# Reshaping a nanobody interface against a DUF3848 protein

Target, a DUF3848 domain-containing protein from Eubacteriales: MTNEEMMRQLYERMAAEQQKYKAWLLEQPPNVILDNACKYTVREDIVMEMEVLKLTDAQAAALLRSRTPLADVYRAWEQAETHHMDDVRDVIEARADTVIQAEKEKGQREER

Starting nanobody: EVQLVESGGGLVQAGGSLRLSCVASGIDISNDYMAWYRQPPGNERDWVATIGGGGTFYADSVKGRFTVSRDNAKNTLYLQMNSLEPEDTATYYCWDADNVIWGQGTLVTVSS

Folding the sequences together gives this model.
Amino acid sequence: MTNEEMMRQLYERMAAEQQKYKAWLLEQPPNVILDNACKYTVREDIVMEMEVLKLTDAQAAALLRSRTPLADVYRAWEQAETHHMDDVRDVIEARADTVIQAEKEKGQREER
Amino acid sequence: EVQLVESGGGLVQAGGSLRLSCVASGIDISNDYMAWYRQPPGNERDWVATIGGGGTFYADSVKGRFTVSRDNAKNTLYLQMNSLEPEDTATYYCWDADNVIWGQGTLVTVSS
Repeated sequence: MTNEEMMRQLYERMAAEQQKYKAWLLEQPPNVILDNACKYTVREDIVMEMEVLKLTDAQAAALLRSRTPLADVYRAWEQAETHHMDDVRDVIEARADTVIQAEKEKGQREER
Repeated sequence: EVQLVESGGGLVQAGGSLRLSCVASGIDISNDYMAWYRQPPGNERDWVATIGGGGTFYADSVKGRFTVSRDNAKNTLYLQMNSLEPEDTATYYCWDADNVIWGQGTLVTVSS
């Protein structure tokens, strides 16, 4: 099996997994849907990245050994060290600093 | 090998009770969203109940009659079915939403 064939098969398997997960989720009460929204979005992102990601033959073959490669990757993502809360903090601080600087510039113009 | 294996199905008279079990192997279901589905003869698979996020959720047709629960020490999901009606006749399936896997099913027949 060529790398291109393995990558296509891997993408199709992950997309089918996501469709099954989505179908279950859509049958749930709204609060369950909301509780799983982040997970749904991350799984969508993994499938999307598979359209452009380049894996070696060994990597593609390793993931294809699983019937549920999307669940496997999501589990690894869930356990991985992330920078999400660092980014949230940085954006909050940056927005505050933007507002502070804008107020200083208004005050300087008005004093003249 | 990752598996969900249902058991406890059988023939029961209307008004009776039955407890289904779903034993997981190869995965730990303690923190997963788990569900029961059923497929009546000649019909599509219908959602029955969900357990996860500290809560339980039920389809309107089974609310008050069925109870989903789990025993984490035994890695097992349960469905307690009371006040059974002939319309509850179906193959019952266990579903792990986090791992996106089905069990093989267990047949419940409710006679009038």

The site was mostly helical, taking in target residues E17 to R43 and T68 to R75, with Q28, P29 and T68 in loops. Both chains are numbered sequentially, not by an antibody scheme. Every structure and binding effect described here was computed, not measured.

## Trial 1: Y33G

Applied to the starting binder, Y33G was predicted to be highly detrimental to binding. In CDR1, Y33 had rested against target W24, V32 and N36. Glycine gave no reliable model of the complex, suggesting that this patch needed a side chain to cover it.

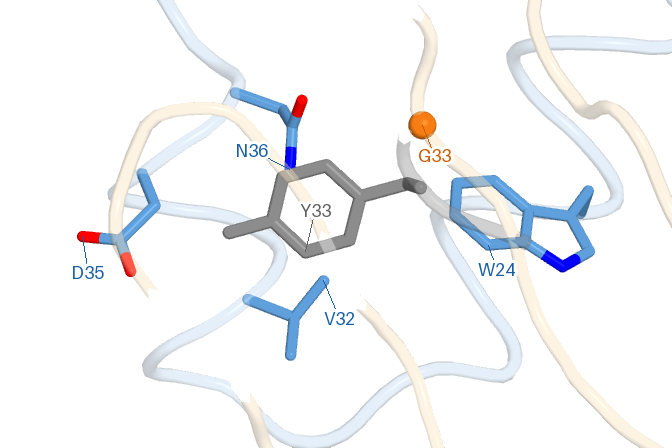
Y33G beside target W24, V32 and N36, with the old side chain gray, the new residue orange and the target blue. These views use one predicted model apiece and draw its polar contacts as dashes; the discussion ignores those that don't recur across predictions.

## Trial 2: A97L+N99E

A97L+N99E likely disfavored complex formation strongly. In CDR3, A97 had touched target W24, and N99 had hydrogen-bonded to target R75. The variant could not be placed with confidence; leucine may have crowded a space suited to alanine.

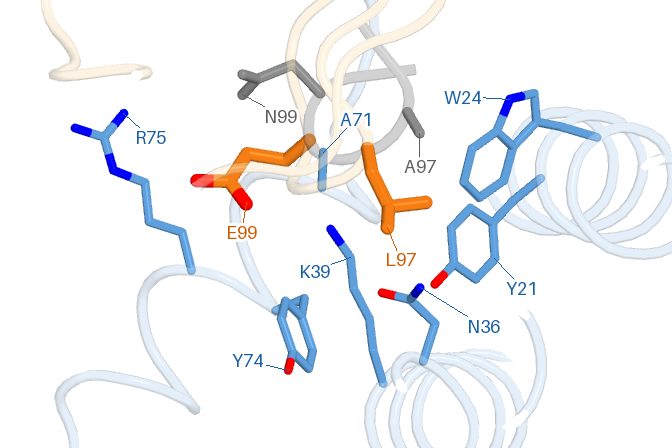
A97L+N99E near target W24 and R75.

## Trial 3: A35T

When A35T was introduced, the predicted complex was tighter. A35 in CDR1 had hardly reached target W24, whereas threonine packed against it and formed a hydrogen bond. This apparently outweighed a lost contact between binder W47 and target E27. The variant became the current lead.

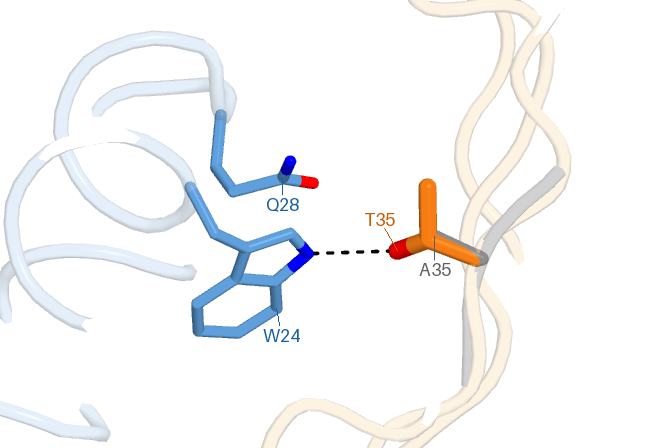
A35T near target W24 and Q28.

## Trial 4: Y33N+A97W

Applied to the current lead, Y33N+A97W was predicted to harm binding severely. Both original residues had touched target W24, and no dependable arrangement emerged without them. Losing a ring at 33, adding bulk at 97, or both could have been responsible.

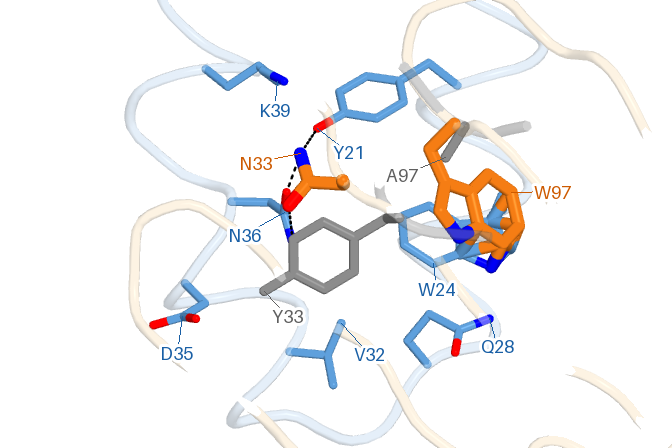
Y33N+A97W around target W24, V32 and N36.

## Trial 5: T50I+F57N

T50I+F57N likely weighed heavily against complex formation. In CDR2, T50 had hydrogen-bonded to target Q28, and F57 had covered target P29 and V32. The new binding geometry was uncertain, but isoleucine lacks threonine's hydroxyl, one possible cause.

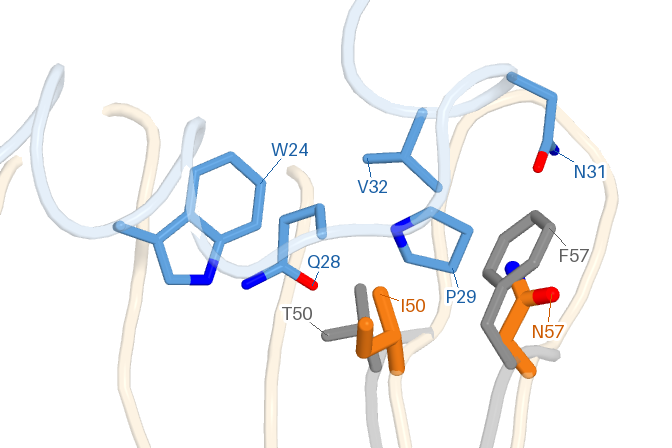
T50I+F57N near target Q28, P29 and V32.

## Trial 6: Y33L

With Y33L, the complex was expected to be far weaker, and no trustworthy model was obtained. Hydrophobicity alone seemed insufficient: leucine lacks the broad, flat face that tyrosine had offered target W24, V32 and N36.

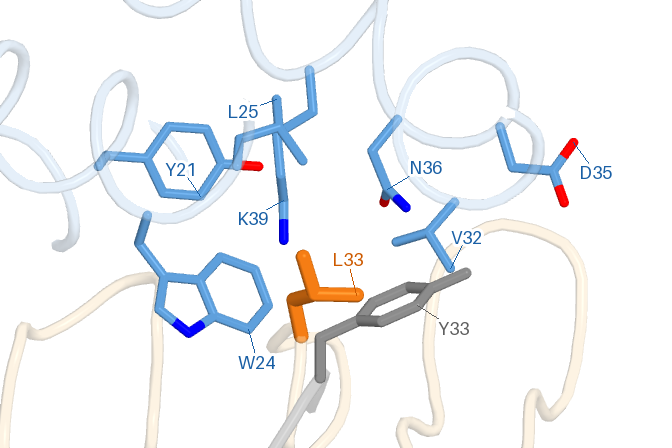
Y33L beside target W24, V32 and N36.

## Trial 7: Y33W+N99L

Y33W+N99L was predicted to benefit binding. W33 kept tyrosine's contacts and extended to target D35. L99 gave up the hydrogen bond to target R75 and only grazed T68, A71 and R75. Elsewhere, binder I27 settled against target R75, and the backbone of binder D98 hydrogen-bonded to target R43.

The larger ring plausibly helped, although neither change was tested alone. Both joined A35T in the current lead.

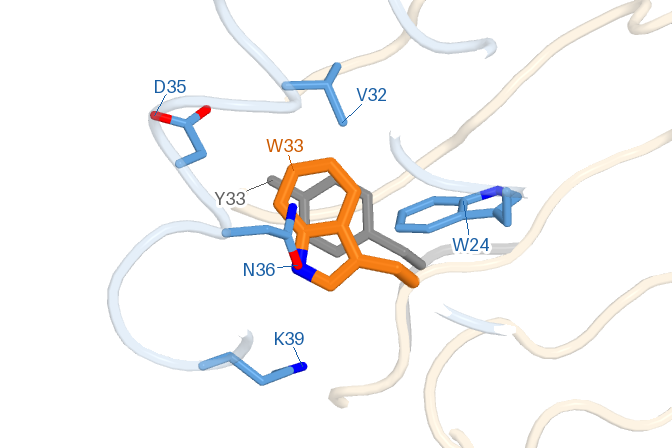
Y33W beside target W24, V32, D35 and N36.

## Trial 8: W33L+T50Q

W33L+T50Q likely hindered complex formation greatly, leaving no credible binding geometry. It removed the ring spanning target W24, V32, D35 and N36 and lengthened the partner of target Q28. Leucine at 33 had already fared badly alone, so glutamine's share was unclear.

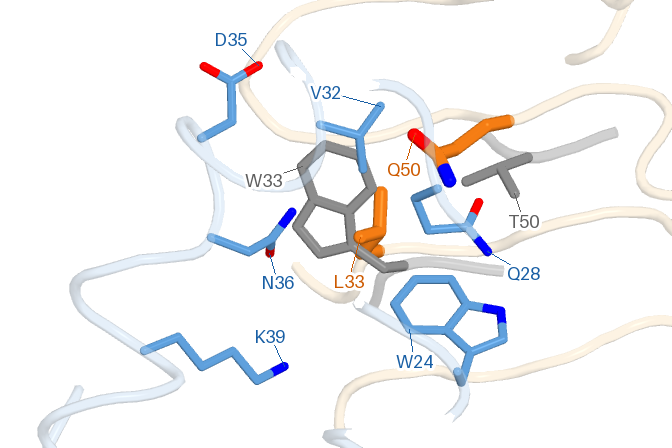
W33L+T50Q near target W24, Q28 and V32.

## Trial 9: D98E+V100W

When D98E+V100W was introduced, the modelled complex was much weaker. In CDR3, E98 kept aspartate's salt bridge to target K39 and added one to R75, but lost the backbone bond to R43. W100 still touched target K20, while trading valine's contact with Y21 for E17 and R67.

Binder L99 gained a backbone bond to target R67, but binder T35 stopped packing on target W24. The bigger side chains may have shifted the binder off its central contacts.

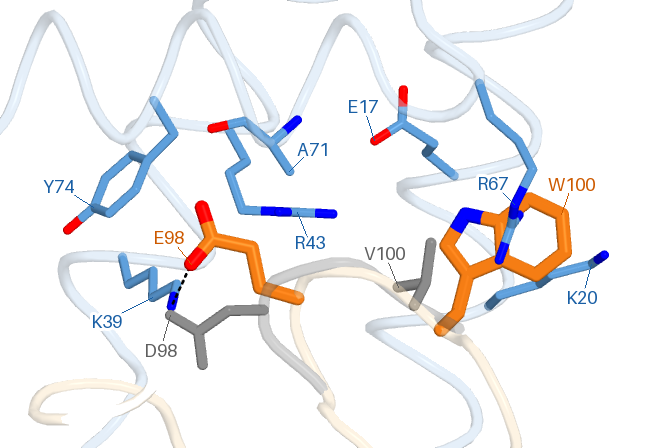
D98E+V100W among target E17, K20, K39, R43 and R67.

## Trial 10: D32N+T35A

D32N+T35A was predicted to be detrimental to binding. Neutral N32 in CDR1 lost aspartate's salt bridge to target R75, and A35 hardly reached target W24. Binder I27 also left target R75, and binder W47 lost a hydrogen bond to target Q28. Undoing the gain at 35 probably contributed.

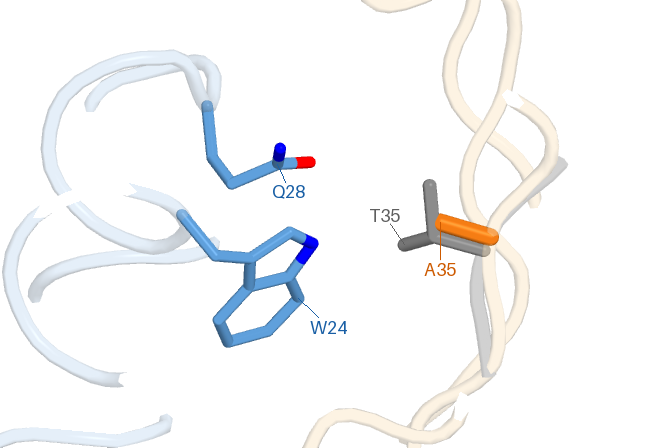
T35A near target W24 and Q28.

## Trial 11: W33Y+L99E

W33Y+L99E likely disfavored complex formation. Y33 hydrogen-bonded to target D35 instead of packing against it, and E99 replaced leucine's glancing contacts with a salt bridge to target R75. However, binder I27, D98 and V100 lost contacts with target R75, R43 and Y21, respectively. The new polar pairs apparently did not repay those losses.

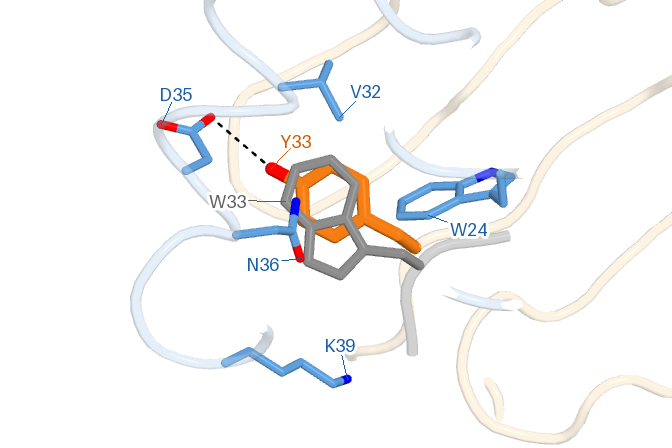
W33Y beside target W24, V32, D35 and N36.

## Trial 12: W33S

With W33S, the predicted complex was far weaker. Serine touched target W24 and hydrogen-bonded to N36, but no longer covered V32 or D35. New contacts appeared at binder Y37, T50 and G54, while binder T35, Y37 and V100 lost packing on target W24, E27 and Y21. This isolated change supported the need for a large ring at 33.

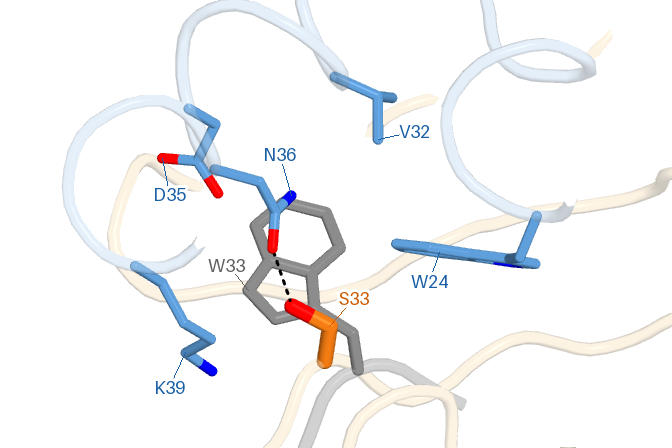
W33S beside target W24, V32, D35 and N36.

## Trial 13: T50R+I101T

Applied to the current lead, T50R+I101T was predicted to be very damaging to binding, and its placement was unreliable. T50 had hydrogen-bonded to target Q28, whereas I101 in CDR3 had only brushed target T68. That made the long arginine the likelier cause, though it was not tested alone.

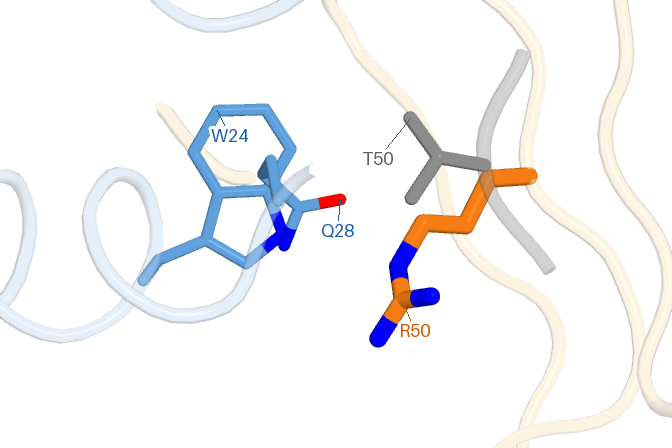
T50R near target W24 and Q28.

## Trial 14: F57D+V100T

F57D+V100T likely favored complex formation. F57, which by then lay against target N31 and V32, gave way to an aspartate that touched P29 and hydrogen-bonded to N31. T100, similar in shape to valine, kept the contacts with target K20 and Y21. The new hydrogen bond may have helped, but the two effects could not be separated. Both changes entered the current lead.

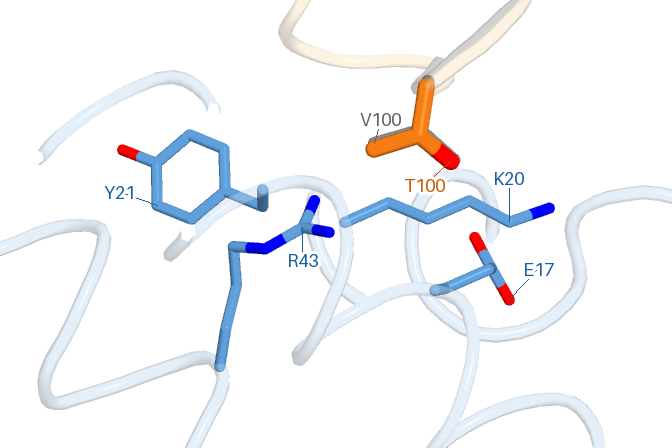
V100T near target K20 and Y21.

## Trial 15: D32K+D57K

When D32K+D57K was introduced, the computed complex was much weaker. K32 replaced the salt bridge to target R75 with a like charge, and binder I27 and D28 lost hold of that arginine. K57 touched target P29 and V32 but lost the hydrogen bond to N31. Both charge reversals plausibly hurt.

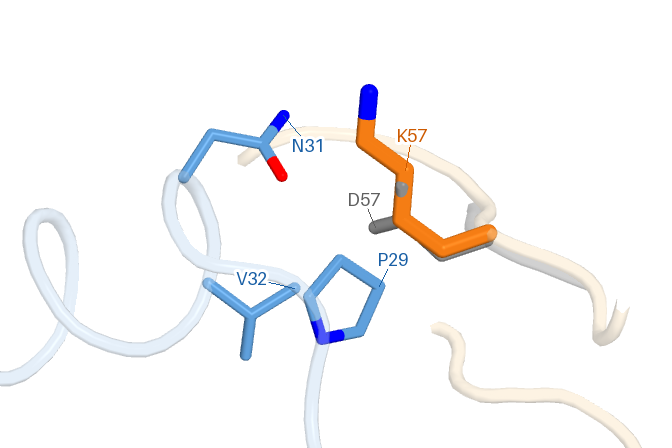
D57K near target P29, N31 and V32.

## Trial 16: L99E+T100E

L99E+T100E was predicted to impair binding. E99 left target T68 and A71 for a salt bridge with R75, but binder I27, D28 and D32 all lost that arginine, as though CDR3 had competed with CDR1. E100 paired with target R43, yet left K20 and Y21 and sat near the like-charged E17.

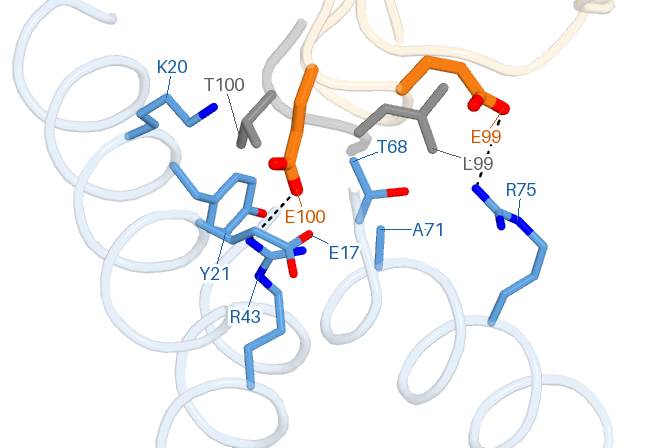
L99E+T100E among target E17, R43 and R75.

## What this target wants from a binder

The best design came from trial 14 and carried Y33W+A35T+F57D+N99L+V100T. It was predicted to bind far better than the start, with a confidently modelled interface.

Final sequence: EVQLVESGGGLVQAGGSLRLSCVASGIDISNDWMTWYRQPPGNERDWVATIGGGGTDYADSVKGRFTVSRDNAKNTLYLQMNSLEPEDTATYYCWDADLTIWGQGTLVTVSS

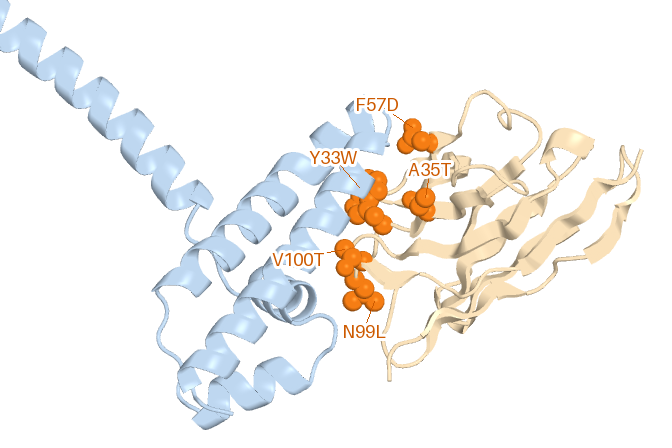
The final complex, with the target pale blue, the binder pale orange and the changed side chains as orange spheres.

The predictions favored enclosing target W24, with a large aromatic at binder position 33, threonine at 35 and a small residue at 97. Binder Y37, W47 and W95 were never varied, but lined the same region. Around it, the favored design paired binder T50 with target Q28, D57 with N31, and D98 with K39 and R43, while compact T100 lay against target K20 and Y21. Target R75 appeared best served by CDR1, through I27, the D28 backbone and an acidic D32.

The predictions argued most clearly against small or aliphatic residues at binder position 33. More tentatively, since these changes came in pairs, they disfavored replacing T50, adding bulk at 97, 98 or 100, lysine at 32 or 57, and glutamate at 99. New salt bridges did not rescue designs that gave up established contacts.